Client: The target is a bacterial ribosomal subunit interface protein: MQMQINSDRNIGIDEARQAVITDSVESALGRFSEGITLLEVHLSDQNSDKKGGHDDIRCLLEARLEGHQPIAVAHRAADVDLAVEGATVRLIKLIKHSRERLREQQSQRTDPDPSAPEPEDES

The starting nanobody, numbered sequentially, is: EVQLVESGGGLVQPGGSLTLSCAASGFTGSSPQMAWYRQAPGKKRELVAFINIGGRTIYMDSVKGRFTISRDNAKNSVYLQMNSLRAEDTAVYYCAAFNFAKGSSSWGQGTLVTVSS

The predicted pose of the binder on its target:
């Protein structure tokens, strides 16, 4: 899995921050990273509002999957690390949910398995 | 529940050394990812050093070669050895533990480090 980190001009992400983000996301994904060819991390600052010191950092994760449509999740938090953490948790949940839906579809089929169009029940 | 208690802060002269300790309790399994952050007056909290469960370490550029993060998984403790301290290192230092399964973090109350003549 390759990872690219992009940020708004307002967000200075140094090498240490990039390394922590990469390590944290890869570690949290673990085996769920199998099948992801590219993970894009997009960080944006929603600009300070009426609260002054309230930073609203948004992390968007876009995952490109082998042979499947890309998936994306987003999370907002007070700082970069928390935004990435929350988005990563959401990505894991989405991957788990997608896997469960596929397993349910395969388990709930009452017709012959499409991958086995064998006419053994021609009888 | 995870509880973090920092210690080791204090006043030190430039060029001096200080060791921060963070004792974590409430873990029922593998230790989470751990980090030291700091916040100087009027500035945003910033990452200083990070250590993952496997012992990989990551440092901000300004502390590379001067600070060393380590952990003792048996004691659920993390340490920050700070050498060659500078006035710019003056800050409240926070220990943090991250729980990716819940999308939350645990933080200590902070320990003040002052580097001044």
């Amino acid at each position: 899995m390759q990872m690219q980190i992009n940020s708004d001009r307002n967000i200075g992400i140094d090498e240490a921050r990039q390394a922590v983000i990469t390590d944290s996301v890869e570690s949290a994904l673990g085996r769920f990273s199998e099948g992801i060819t590219l993970l894009e991390v997009h960080l944006s600052d929603q600009n300070s509002d009426k609260k002054g010191g309230h930073d609203d950092i948004r992390c968007l994760l876009e995952a490109r999957l082998e042979g499947h449509q890309p998936i994306a999740v987003a999370h907002r938090a007070a700082d970069v690390d928390l935004a990435v953490e929350g988005a990563t948790v959401r990505l894991i949940k989405l991957i788990k949910h997608s896997r469960e839906r596929l397993r349910e579809q395969q388990s709930q089929r009452t017709d012959p398995d499409p991958s086995a169009p064998e006419p053994e029940d021609e009888s | 529940e995870v509880q973090l208690v920092e210690s080791g802060g204090g006043l030190v002269q430039p060029g001096g050394s200080l060791t921060l300790s963070c004792a974590a309790s409430g873990f029922t399994g593998s230790s989470p990812q751990m980090a030291w952050y700091r916040q100087a007056p009027g500035k945003k909290r910033e990452l200083v050093a990070f250590i993952n469960i496997g012992g990989r370490t990551i440092y901000m550029d300004s502390v590379k070669g001067r600070f060393t993060i380590s952990r003792d998984n048996a004691k659920n403790s993390v340490y920050l050895q700070m050498n060659s301290l500078r006035a710019e290192d003056t800050a409240v230092y926070y220990c943090a533990a991250f729980n990716f399964a819940k999308g939350s973090s645990s933080w200590g109350q902070g320990t003040l480090v002052t580097v001044s003549s």

Consultant: All structures and binding effects here are computed estimates, with no experimental test behind them.

Client: What do the binder mutations Q33N, F50S and F98R do in the first round?

Consultant: They are expected to hurt. In the parent sequence, Gln33 in CDR1 rests on target Ser24, Phe50 in CDR2 on target Val20 and Asp23, and Phe98 in CDR3 on target Glu85. The variant cannot be placed reliably, and no single mutation can be blamed.

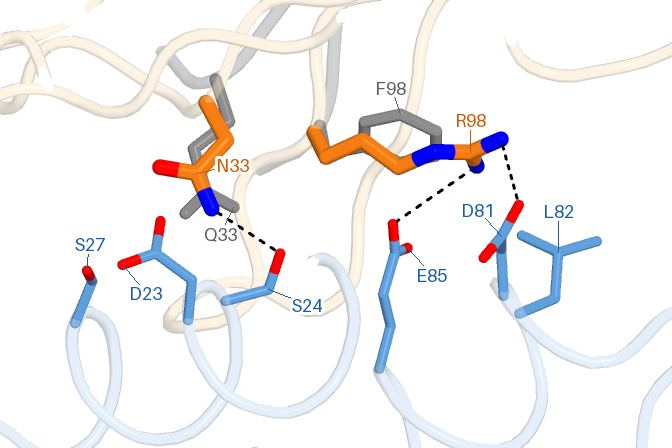
Q33N and F98R, with old side chains gray, new ones orange, and target residues, including Ser24 and Glu85, blue. The close-ups each come from a single predicted structure, whose polar contacts are dashed; only those that persist from model to model count as bonds in the text.

Client: What about Y59W in CDR2, with N99R and F100Q in CDR3?

Consultant: That variant comes out behind in the prediction, its position uncertain. Binder Tyr59 and Asn99 only graze the target, whereas Phe100 lies against target Ser24, Ala28, Glu85 and Thr88. Losing that ring is a plausible cost.

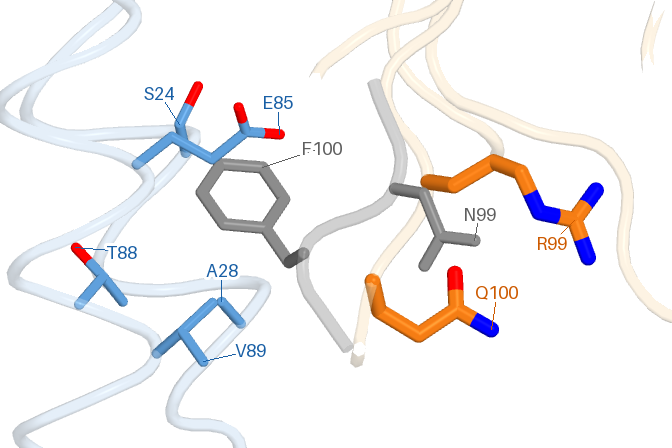
F100Q and N99R, overlaid on the parent's pose, near target Ser24, Ala28 and Glu85.

Client: And I58L alone, in CDR2?

Consultant: It is computed to be unfavorable. Binder Ile58 covers a hydrophobic helical patch of target Ala16, Ala19 and Val20. Leucine is similarly greasy but branches differently, so shape may matter, though its contacts are unresolved.

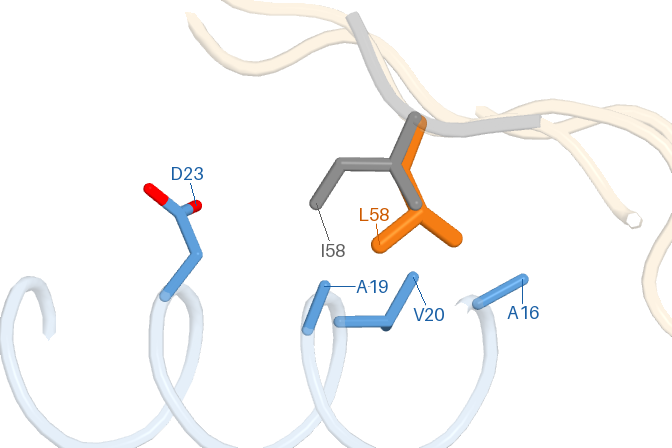
I58L, overlaid on the parent's pose, beside target Ala16, Ala19 and Val20.

Client: How do Q33H, I53N and I58S fare?

Consultant: This is expected to be a weaker binder, with no dependable placement. Binder Ile53 has no steady contact to lose, but a small, polar serine at 58 probably covers the hydrophobic patch poorly. Replacing Gln33 may also contribute.

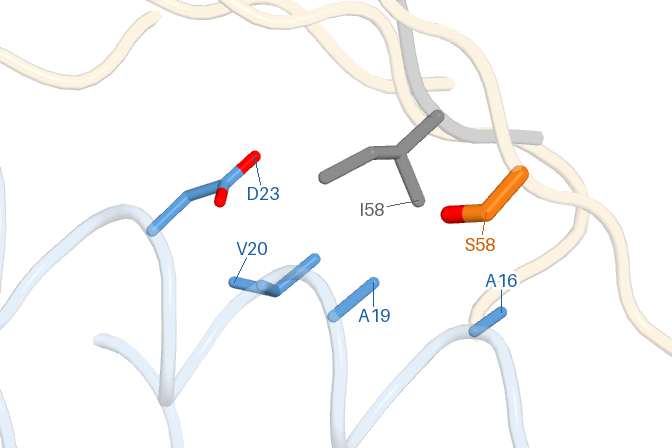
I58S beside target Ala16, Ala19 and Val20.

Client: What happens with R56K, F100N and S104R?

Consultant: Together they are expected to hurt. Binder Arg56 in CDR2 forms a salt bridge with target Asp23, while Ser104 in CDR3 brushes target Glu85. Lysine keeps the charge, but asparagine gives up Phe100's broad surface. That may be the problem, although the new contacts are uncertain.

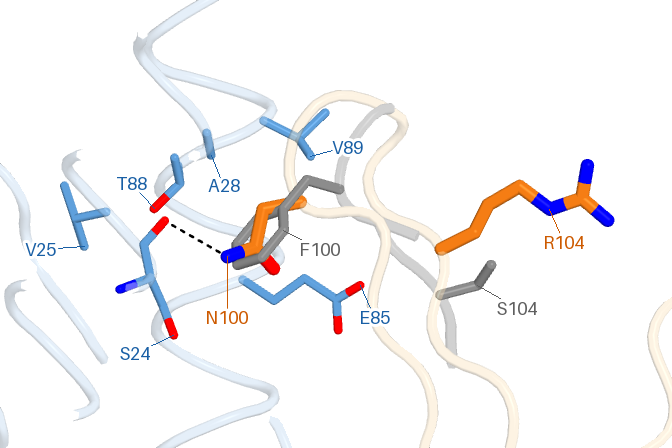
F100N and S104R near target Ser24, Ala28 and Glu85.

Client: And I58Y, F100Y and G103N?

Consultant: The prediction puts them behind, so the start remains the parent sequence. All three enlarge residues at the interface, including binder Gly103, which skims target Glu85 and Val89. Crowding is possible, but there is no trustworthy pose to confirm it.

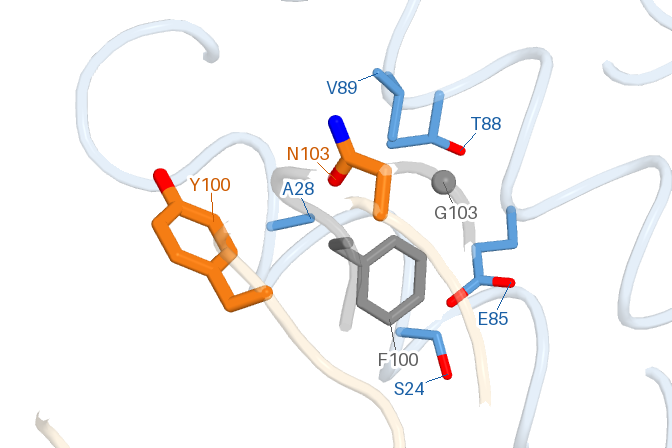
F100Y and G103N, overlaid on the parent's pose, near target Ser24, Glu85 and Val89.

Client: What does F100Y do by itself?

Consultant: It is expected to help, and this variant becomes the parent sequence. The ring still meets target Ser24 and Glu85, but trades Ala28 and Thr88 for Val84, perhaps sitting better between the helices. The previous setback therefore seems to involve the accompanying mutations.

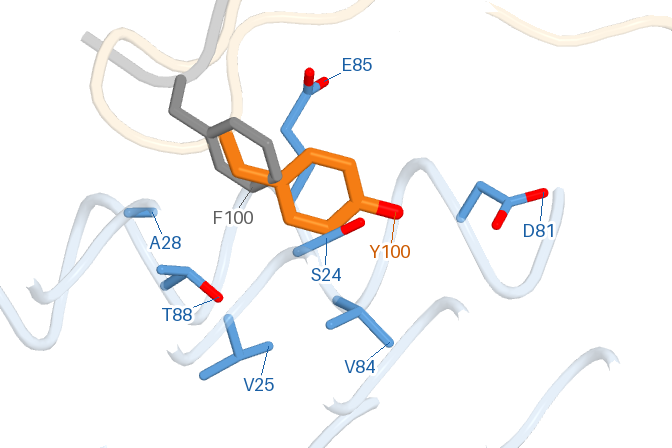
F100Y among target Ser24, Val84 and Glu85.

Client: How about R56G?

Consultant: It is computed to be strongly unfavorable. Glycine has no side chain to pair with the carboxylate of target Asp23, and the binder's placement becomes doubtful. The lost salt bridge is the likely cause, possibly compounded by a floppier loop.

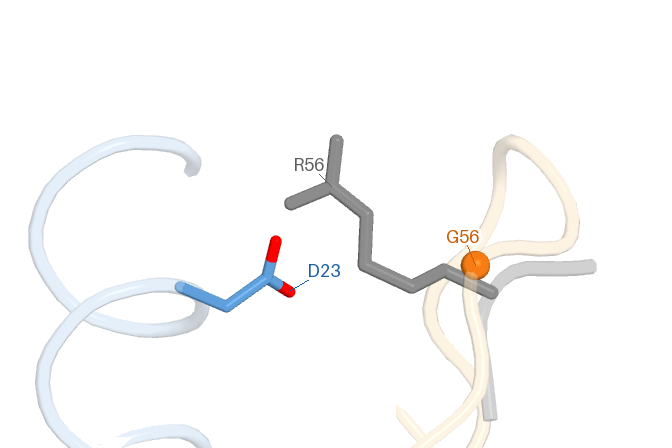
R56G beside target Asp23.

Client: And N52Y, also in CDR2?

Consultant: That comes out far behind in the prediction. Binder Asn52 hydrogen-bonds to the same target Asp23. Tyrosine is probably too long to replace that compact amide, though where it would sit is unclear.

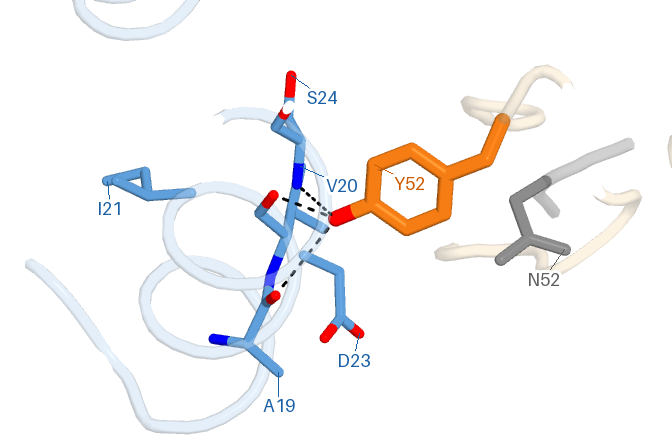
N52Y near target Val20, Asp23 and Ser24.

Client: What follows from G29F and P32Y in CDR1, plus the reversal Y100F?

Consultant: The combination is expected to be a stronger binder and becomes the parent sequence. Neither CDR1 position touches the target steadily, before or after, and Phe100 keeps tyrosine's packing partners. Binder Gln33 gains a hydrogen bond to target Ser24, so the loop may be better arranged, but the mutated residues' own contacts don't explain the gain.

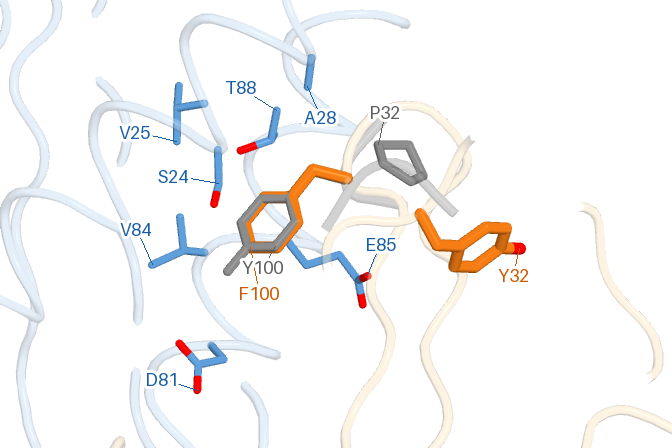
Y100F and P32Y, with target Ser24, Val84 and Glu85.

Client: What about Q33Y, F98G and K102R?

Consultant: They are expected to hurt badly. Binder Tyr33 only grazes target Ser24, losing glutamine's hydrogen bond, and Gly98 gives up the contact Phe98 now has with target Asp81. Arg102 in CDR3, like lysine, hardly reaches target Val89. The losses apparently outweigh a new contact between binder Phe100 and target Val25.

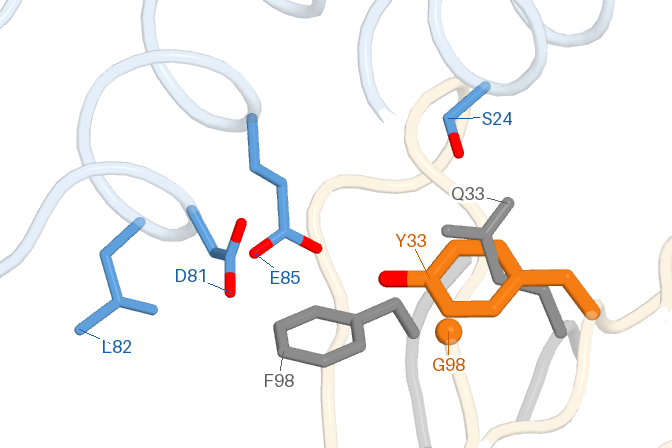
Q33Y and F98G near target Ser24 and Asp81.

Client: And Q33H, K102R and S105D?

Consultant: The prediction places this variant far behind. Binder His33 touches target Ser24 without the hydrogen bond, and Phe50 leaves target Asp23. Asp105 in CDR3 loses serine's light contact with target Leu82 and Glu85, perhaps through charge repulsion, while Arg102 stays peripheral. A new backbone hydrogen bond from binder Asn99 to target Glu85 and packing of Trp107 on target Leu82 evidently don't compensate.

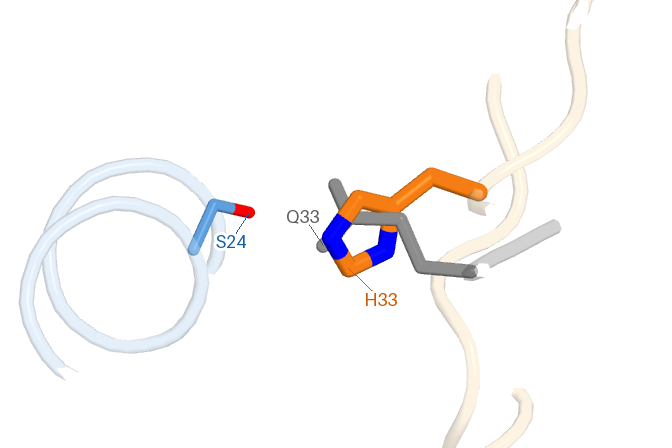
Q33H beside target Ser24.

Client: How does F100S fare alone?

Consultant: A much weaker binder is expected, and no clear pose emerges. Serine presumably cannot fill the space the ring occupies against target Ser24, Val84 and Glu85. That fits the earlier setbacks involving glutamine and asparagine here.

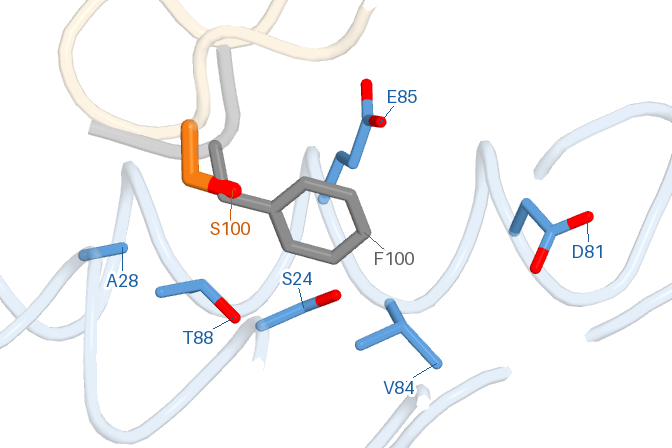
F100S among target Ser24, Val84 and Glu85.

Client: What about Y59L, F98S and F100Y?

Consultant: They come out ahead in the prediction and enter the parent sequence. Binder Tyr100 keeps the ring's packing and adds a hydrogen bond to the backbone of target Asp81, a residue Ser98 no longer reaches. Leu59, like tyrosine, just brushes target Ala16. In the framework, Met60 now rests on that alanine, and Asp61 is no longer near the like-charged target Glu15. Any of these shifts could contribute.

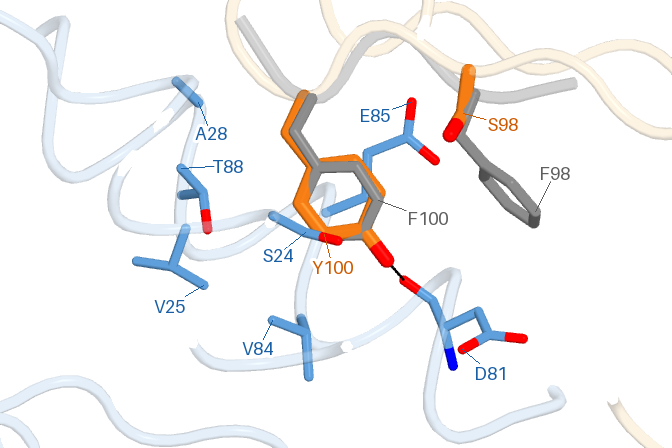
F100Y and F98S near target Asp81, Val84 and Glu85.

Client: And A101V, S104R and S105T, all in CDR3?

Consultant: They come out about level in the prediction, so the parent sequence stays. Val101 meets target Ala28 as alanine does, and binder Tyr100 adds contact with target Thr88. The hydrogen bonds to target Glu85 survive, probably because position 104 uses its backbone and threonine keeps a hydroxyl at 105.

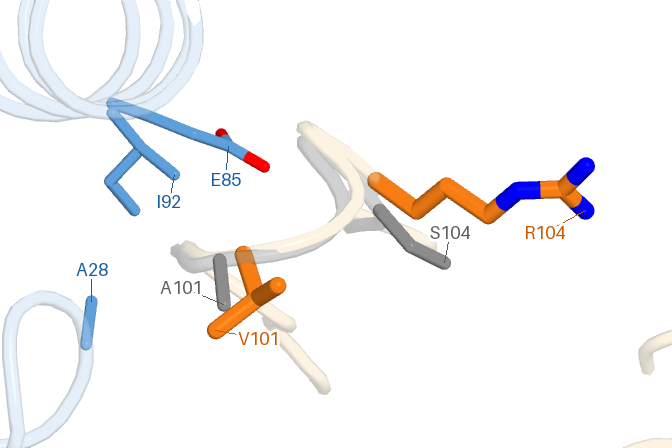
A101V and S104R near target Ala28, Glu85 and Ile92.

Client: What do F50M, I58Y and S104H do?

Consultant: Little change in binding is expected, and they aren't carried forward. Binder Met50 still covers target Val20 and Asp23, and His104 keeps the backbone bond. Tyr58 shifts from target Ala16 to Asp23 and hydrogen-bonds to it. That may offset the loss of binder Arg56's salt bridge and of Gln33's packing on target Ser24.

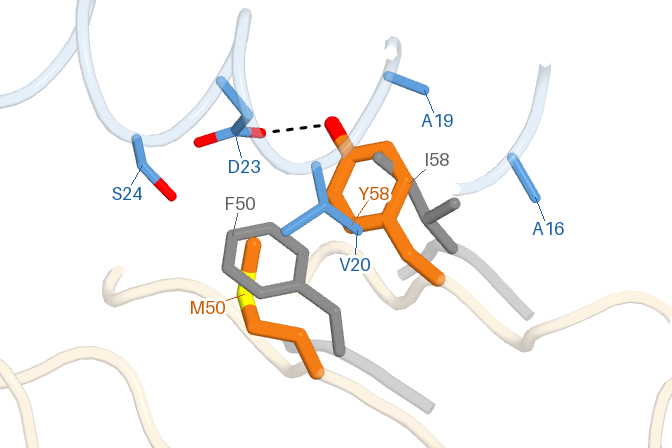
I58Y and F50M near target Ala19, Val20 and Asp23.

Client: Which design ranks highest overall?

Consultant: The one from round fourteen, carrying G29F, P32Y, Y59L, F98S and F100Y. It has a confidently modelled interface and is expected to be a much stronger binder than the start: EVQLVESGGGLVQPGGSLTLSCAASGFTFSSYQMAWYRQAPGKKRELVAFINIGGRTILMDSVKGRFTISRDNAKNSVYLQMNSLRAEDTAVYYCAASNYAKGSSSWGQGTLVTVSS

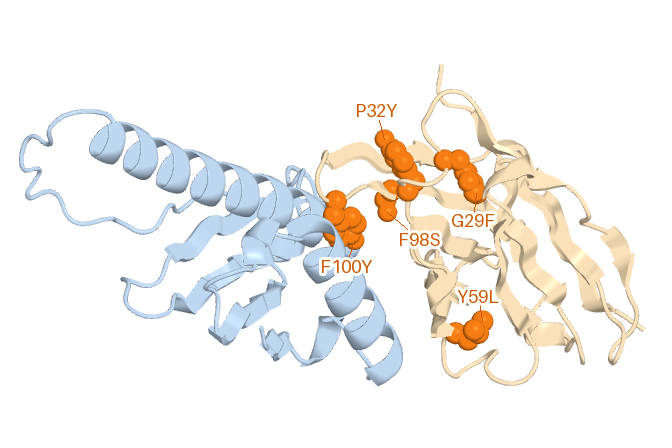
The whole final complex, with the target pale blue, the binder pale orange, and side chains that differ from the start as orange spheres.

Client: So what does this target want from a binder?

Consultant: The predictions favor an aromatic ring at binder position 100, against target Ser24, Val84 and Glu85, preferably tyrosine with its hydrogen-bonding hydroxyl. They also favor hydrophobic cover along target Ala16 to Val20, supplied by binder Leu47, Phe50, Ile58 and Met60. Methionine at 50 and tyrosine at 58 are tolerated in one combination.

Around that packing, the target's polar groups want partners: binder Asn52 and Arg56 for target Asp23, Gln33 for target Ser24, framework Tyr37 for target Asp81, and the backbone at 104 plus a hydroxyl at 105 for target Glu85.

The predictions argue against serine at binder position 100, glycine at 56, tyrosine at 52 and even leucine at 58. Replacing Gln33 or putting an acid at 105 also looks risky, though that evidence comes only from combined mutations.